Interviewer: What is the target?

Designer: A WYL domain-containing protein from Betaproteobacteria, possibly just one domain of it. Every structure and binding effect we discuss is computed, and none is measured.

Interviewer: The target sequence is: MEMEEKICKAIHEKKLLGFYYQGHYRIVEPHIYGISVDDRQLLGYQVAGKSANDKILSWRRFKLSEIHYLKVRSRKFAGARQSGEPKAWERYIAIVE

The starting binder, a nanobody numbered sequentially along its chain, is: QVQLQESGGGLVQAGDSLRLSCAASGRTLGIDAMGWFRQAPGKEREFVAASGFTTDYGDSVKGRFTISRNNAKNTVYLQMNSLKPEDTAVYYCVALSLTYRGGRWKIQTVDYWGQGTQVTVSS

Folding the sequences together gives this model.
Amino acid sequence: MEMEEKICKAIHEKKLLGFYYQGHYRIVEPHIYGISVDDRQLLGYQVAGKSANDKILSWRRFKLSEIHYLKVRSRKFAGARQSGEPKAWERYIAIVE
Amino acid sequence: QVQLQESGGGLVQAGDSLRLSCAASGRTLGIDAMGWFRQAPGKEREFVAASGFTTDYGDSVKGRFTISRNNAKNTVYLQMNSLKPEDTAVYYCVALSLTYRGGRWKIQTVDYWGQGTQVTVSS
Repeated sequence: MEMEEKICKAIHEKKLLGFYYQGHYRIVEPHIYGISVDDRQLLGYQVAGKSANDKILSWRRFKLSEIHYLKVRSRKFAGARQSGEPKAWERYIAIVE
Repeated sequence: QVQLQESGGGLVQAGDSLRLSCAASGRTLGIDAMGWFRQAPGKEREFVAASGFTTDYGDSVKGRFTISRNNAKNTVYLQMNSLKPEDTAVYYCVALSLTYRGGRWKIQTVDYWGQGTQVTVSS
């Protein structure tokens, strides 16, 4: 199953994703997959793992080409976060409800 | 910004096979899938096949047509077997944007159309 299909299915099913990004393992609620800033990106809320700035619970944009070893986890999340207002994207491929 | 070049159309007899090709050039970032529509005389354009995250076929061609692609060349192919007079149409290559909704991929827009290639199947 290709990475984009895994991401979009996880958005639809409200399942957490685990993956490495820029050398750090991340567990993320996937909210939007689409095209932004001339690139394919995932908007997610990071709920576990590390980032370069040590902030764990935060909104993150992930470039598709820099996501590695992505796995769909069995654990689900509640859905769209109230504070996670979508920014305008060039194109939305999948959006969590 | 995307150009689609079809080739491979022609006149064949019922039962014959034919292979169409379509190459995409230009800015392909936003293309999620490539595929084919067709338009028979006096009819609306009809979905034939698409190759993207999944492979889909129109009901009238399932089992007879096979879509494949070469991503390195941005090229899609349509192998058409067991052709019938009802397959006579102008075949248009298309570049598609997709959306994932309701647990499946759907065509969001047909972004670009080729000029079309004529396929004529005589009895």

Where does it sit?

Designer: Across a helix carrying target Glu4, Cys8, Lys9 and His12, a strand including Arg91 and Ile93, and a patch around Asp38 and Arg40. The binder's CDR1 forms salt bridges, from Arg27 to Asp38 and from Asp32 to Arg40 and Arg91. In CDR3, Tyr100 lies against the helix and hydrogen-bonds with Ile93, backbone to backbone.

Interviewer: What does L29F do in CDR1?

Designer: It ranks about level with the start, which remains our baseline, the best design so far. Like leucine, phenylalanine rests against target Asp38 and makes a backbone hydrogen bond to Arg40. Binder Gln108 now meets Arg91, without evident benefit.

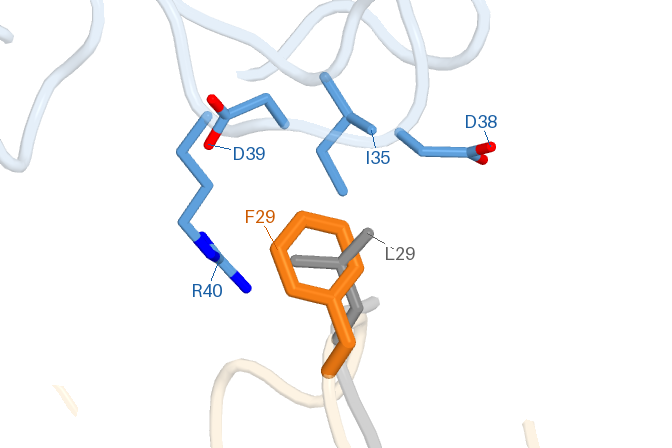
L29F near target Asp38 and Arg40, with the old side chain gray, the new one orange and target residues blue. Throughout, dashed lines are the polar contacts of just the one model drawn; some don't hold up in repeat predictions, and the text doesn't count them.

Interviewer: And T99G+G102D, in CDR3?

Designer: That mutant ranks lower. Glycine loses Thr99's hydrogen bond to the target's Ile93 backbone, while position 102 still only grazes His12. Binder Ile31 also loses its bond to Arg40, though Gln108 gains one to Tyr92. Either change could be responsible.

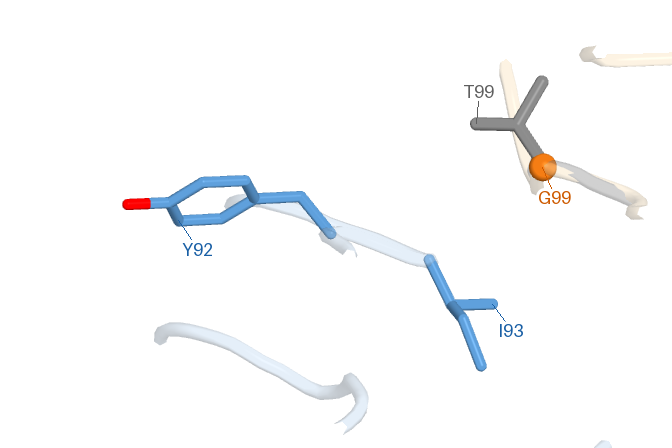
T99G beside target Tyr92 and Ile93.

Interviewer: What about T99S?

Designer: Predicted binding is essentially unchanged, so the baseline stays. Serine also gives up the hydrogen bond to target Ile93, which suggests that bond is dispensable.

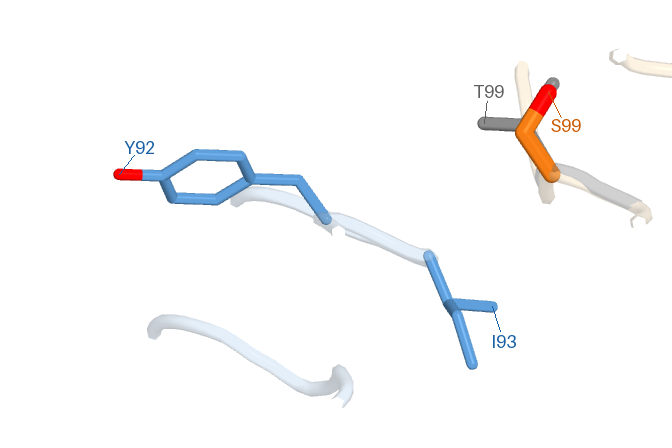
T99S beside target Tyr92 and Ile93.

Interviewer: How does L29F+G30L fare?

Designer: It is expected to be a stronger binder and becomes the baseline. Both CDR1 positions keep their backbone bonds, to target Arg40 and Arg91 respectively. Arg91 loses a bond from binder Leu98 but gains a hydrogen bond from Ser97 and a salt bridge from Asp111. Since L29F alone is neutral, Leu30 probably matters, alone or with Phe29, perhaps by restricting a flexible loop.

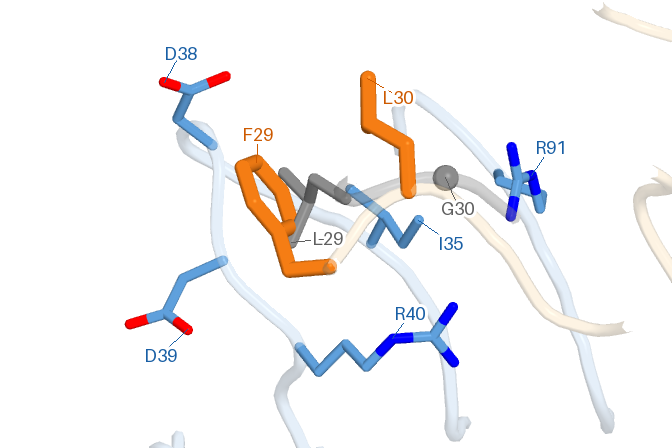
L29F+G30L with target Asp38, Arg40 and Arg91.

Interviewer: Next is G52A+G103M.

Designer: This pair is predicted to weaken binding greatly. In CDR2, position 52 loses its faint touch with target Met1. In CDR3, methionine lies against His12 and Glu13, but Gly103's backbone hydrogen bond to His12 disappears. That loss is a plausible cause, though the changes aren't separated.

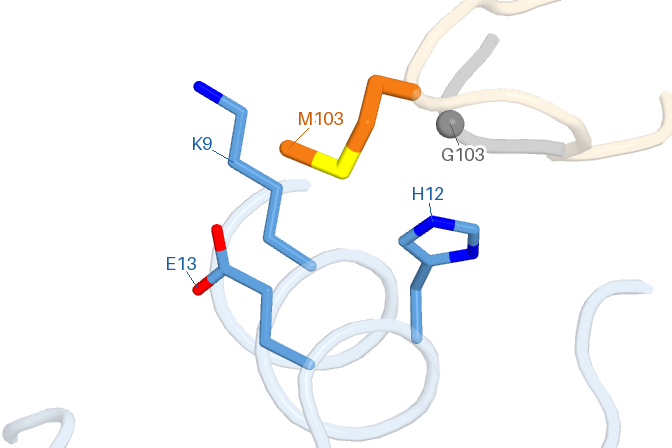
G103M near target Lys9, His12 and Glu13.

Interviewer: What happens with L30N+L98G?

Designer: It ranks below the baseline. Asn30 keeps the backbone bond to target Arg91, and position 98 remains marginal to the interface. However, binder Ser97 loses its hold on Arg91, and Thr99 its bond to Ile93. A glycine between them might loosen CDR3, but losing Leu30 could matter too.

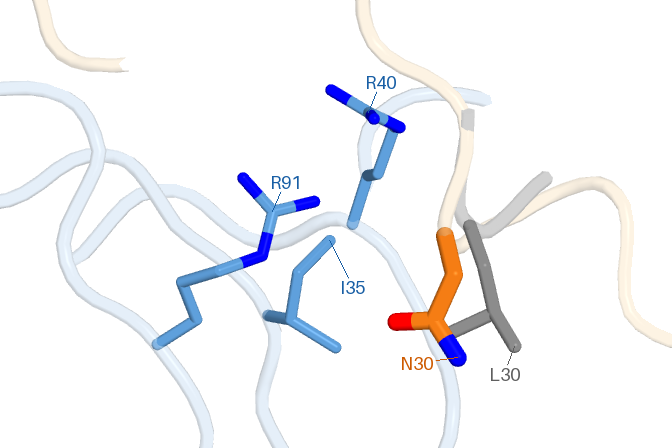
L30N with target Ile35, Arg40 and Arg91.

Interviewer: And F53V+G102S?

Designer: We expect a weaker binder. In CDR2, Phe53 covers target Met1 and Glu4, whereas the smaller valine meets Met1 and Glu5. Ser102 hardly reaches His12, and neighboring Gly103 loses its bond there, although binder Trp105 gains one to Glu5. The cost could come from either loop.

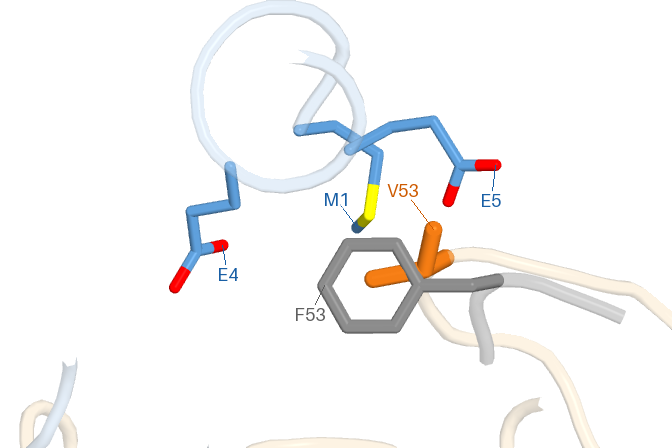
F53V beside target Met1, Glu4 and Glu5.

Interviewer: Does G58A make a difference?

Designer: It ranks about the same and isn't kept. Neither glycine nor alanine at this CDR2 position has lasting contact with the target.

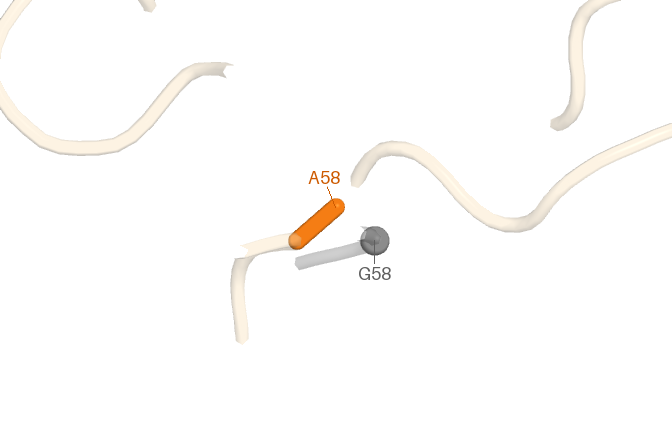
G58A, with no target residue close enough to draw.

Interviewer: How about F53I+L98Q?

Designer: That mutant ranks far lower. Isoleucine keeps contact with target Glu4 and exchanges Met1 for Glu5, while Gln98, like leucine, just brushes Ile93. Isoleucine and valine both branch close to the backbone, which may suit position 53 poorly, but each comes with a second change.

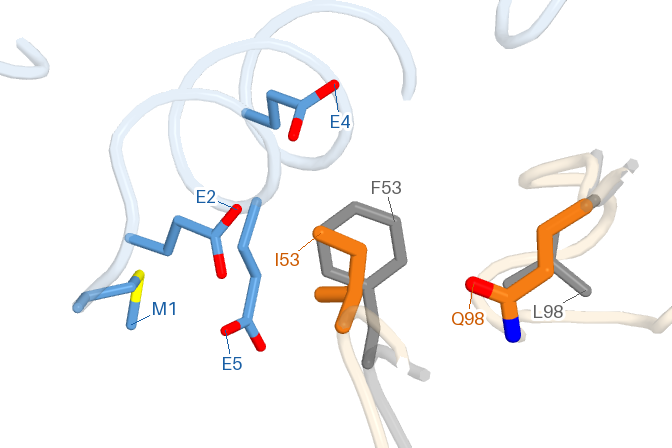
F53I+L98Q, with target Met1, Glu4 and Glu5.

Interviewer: What does G103F do?

Designer: It is expected to be a much weaker binder. The ring leans on target His12, but the backbone hydrogen bond is lost, as with methionine. This single change suggests that the loop needs glycine's small size or unusual backbone freedom to make that bond.

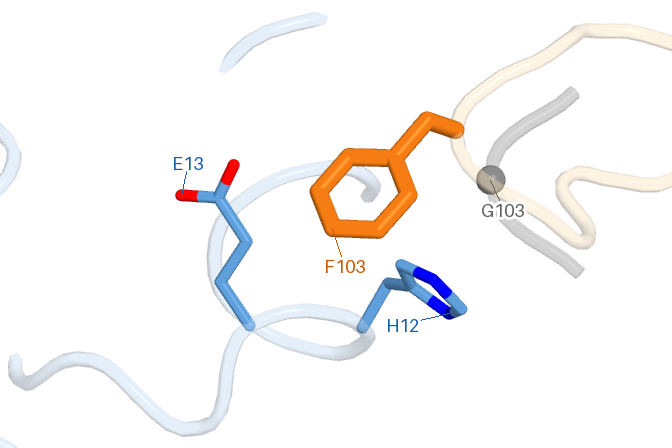
G103F beside target His12 and Glu13.

Interviewer: And T99R?

Designer: It is predicted to strengthen binding, and joins Phe29 and Leu30 in the baseline. Arginine trades threonine's hydrogen bond for side-chain contact with target Ile93. Its long carbon stem can plausibly cover that hydrophobic residue while its charged tip stays in water. Binder Asp32 also settles against Arg91, and Phe53 against Glu5.

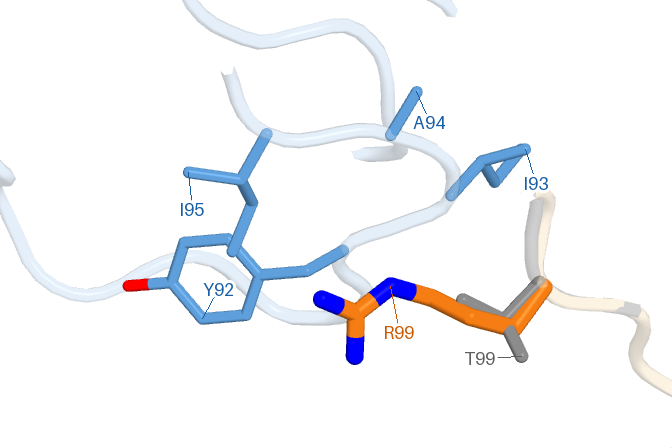
T99R along the target strand from Tyr92 to Ile95.

Interviewer: What comes of W105F, in CDR3?

Designer: This mutant ranks higher, so Phe105 is carried forward. Tryptophan touches target Cys8 and Ile93, while phenylalanine touches Cys8 and Glu5. Binder Phe53 leaves Met1 and Glu5 for Ile93, so the smaller ring may let the two aromatics share the surface better.

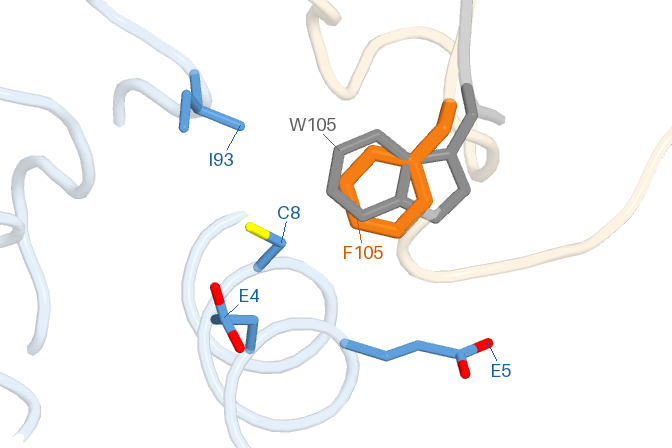
W105F with target Glu5, Cys8 and Ile93.

Interviewer: What about R99L?

Designer: It ranks far below the baseline. Arg99 by now lies across target Ile93 and Ile95, but the leucine mutant has no reliably modelled placement, so its contacts can't explain the drop. Hydrophobicity alone evidently isn't enough here.

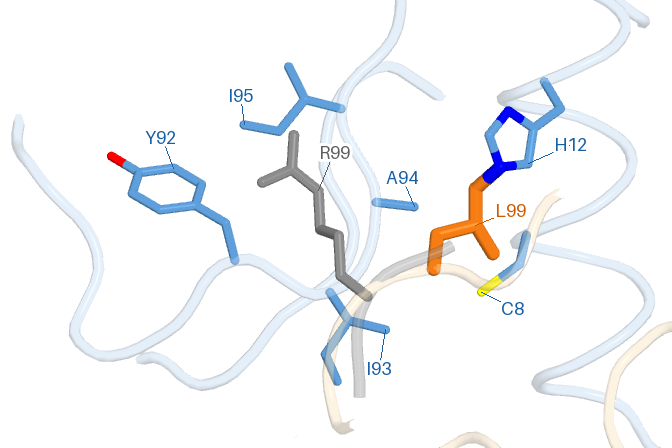
R99L near target His12, Ile93 and Ile95.

Interviewer: And L96A?

Designer: Predicted binding hardly moves, and we keep leucine. This CDR3 position doesn't consistently reach the target with either side chain.

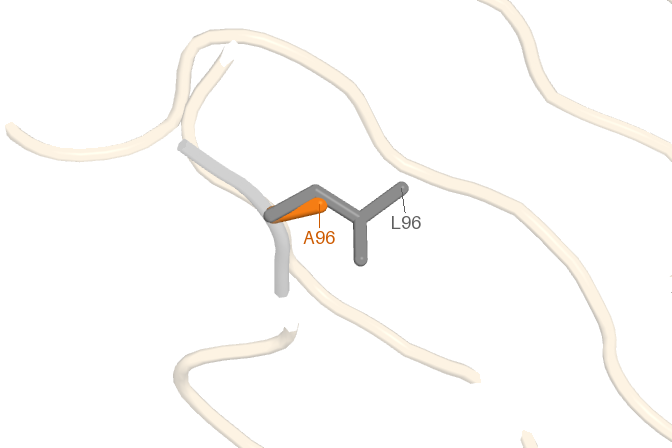
L96A, with no target residue near enough to show.

Interviewer: How does S97Y do?

Designer: A much weaker binder is expected. Tyrosine still touches target Arg91 but loses serine's hydrogen bond. Binder Asp111 loses its salt bridge, Asp32 its close packing with Arg91, and Phe53 its contact with Ile93. The ring probably crowds the polar cluster around Arg91.

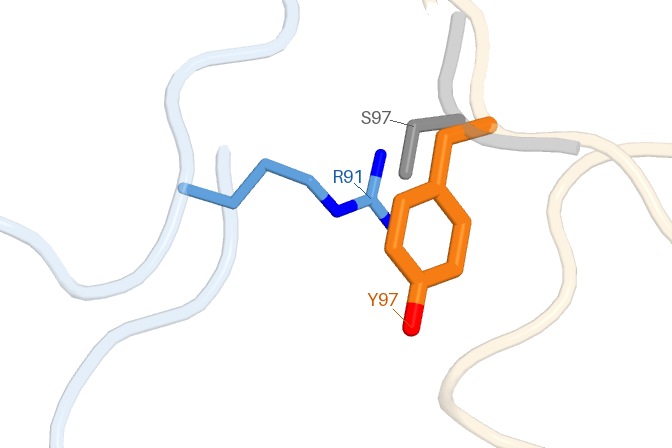
S97Y beside target Arg91.

Interviewer: Next, G102R+F105Y?

Designer: Together they are predicted to weaken binding. Arg102 scarcely reaches target His12, and Tyr105 keeps Cys8 but loses Glu5. The added hydroxyl may fit poorly, or the loop may need Gly102.

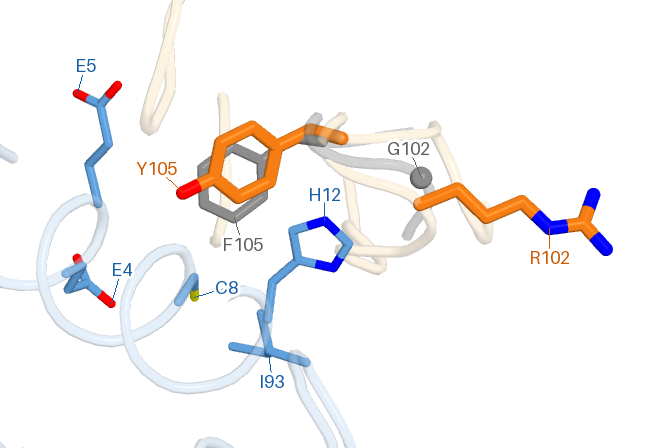
G102R+F105Y with target Glu5, Cys8 and His12.

Interviewer: And G102N+F105Y?

Designer: That ranks far lower than the baseline. Tyr105 again loses target Glu5, and Asn102 only skims His12. The two tyrosine mutants differ only at 102, so that position seems to matter, although the contacts don't show why.

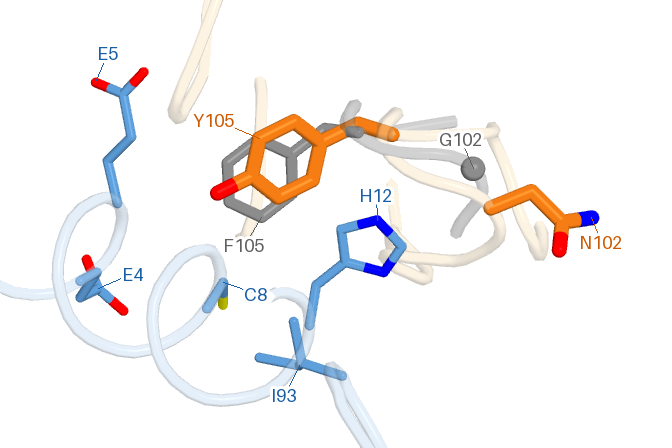
G102N+F105Y with target Glu5, Cys8 and His12.

Interviewer: What does S97T do?

Designer: It is expected to bind more weakly. Threonine has a hydroxyl, yet loses the hydrogen bond to target Arg91, along with the same surrounding contacts as tyrosine, including binder Asp111's salt bridge. Even an extra methyl group appears too much here.

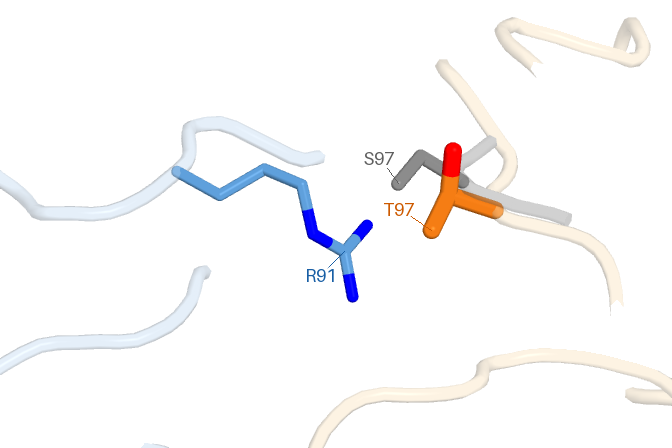
S97T beside target Arg91.

Interviewer: And F53L?

Designer: It ranks alongside the baseline, which stays. Leucine keeps target Glu4 and lets go of Ile93, while binder Phe29 picks up Ile35. An aromatic ring therefore seems optional at 53.

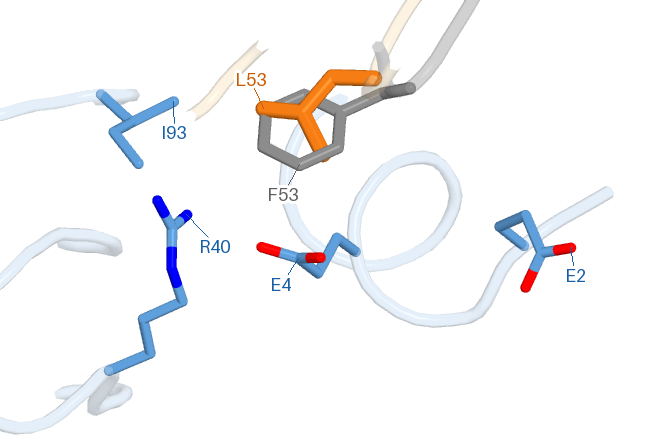
F53L near target Glu4, Arg40 and Ile93.

Interviewer: Which design is best overall?

Designer: L29F+G30L+T99R+W105F. It ranks far above the start, with a confidently predicted interface. Its sequence is: QVQLQESGGGLVQAGDSLRLSCAASGRTFLIDAMGWFRQAPGKEREFVAASGFTTDYGDSVKGRFTISRNNAKNTVYLQMNSLKPEDTAVYYCVALSLRYRGGRFKIQTVDYWGQGTQVTVSS

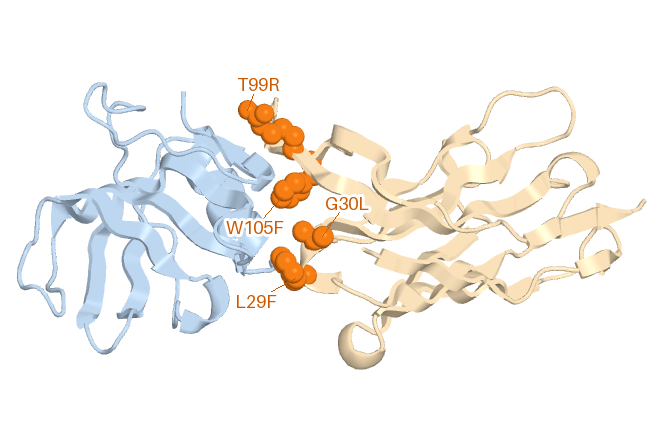
The final complex, with the target pale blue, the binder pale orange and the changed side chains as orange spheres.

Interviewer: So what does this target want from a binder?

Designer: The predictions favor a polar cluster around target Arg91, made of binder Asp32, Asp111 and a small serine at 97. CDR1 adds backbone hydrogen bonds and Arg27's salt bridge to Asp38, with leucine favored at 30 alongside Phe29. Target Ile93 and Ile95 suit the long arginine at 99. The helix is covered by Tyr100, phenylalanine in preference to tryptophan at 105, and phenylalanine or leucine at 53, while Gly103 bonds to His12. Arg27, Asp32, Tyr100 and Asp111 are never varied, so their roles rest on modelled contacts alone.

The predictions argue against enlarging Ser97, adding bulk at 103 or putting leucine at 99. Replacing Gly102, or using valine or isoleucine at 53 or tyrosine at 105, also looks unfavorable, though that evidence comes only from paired changes.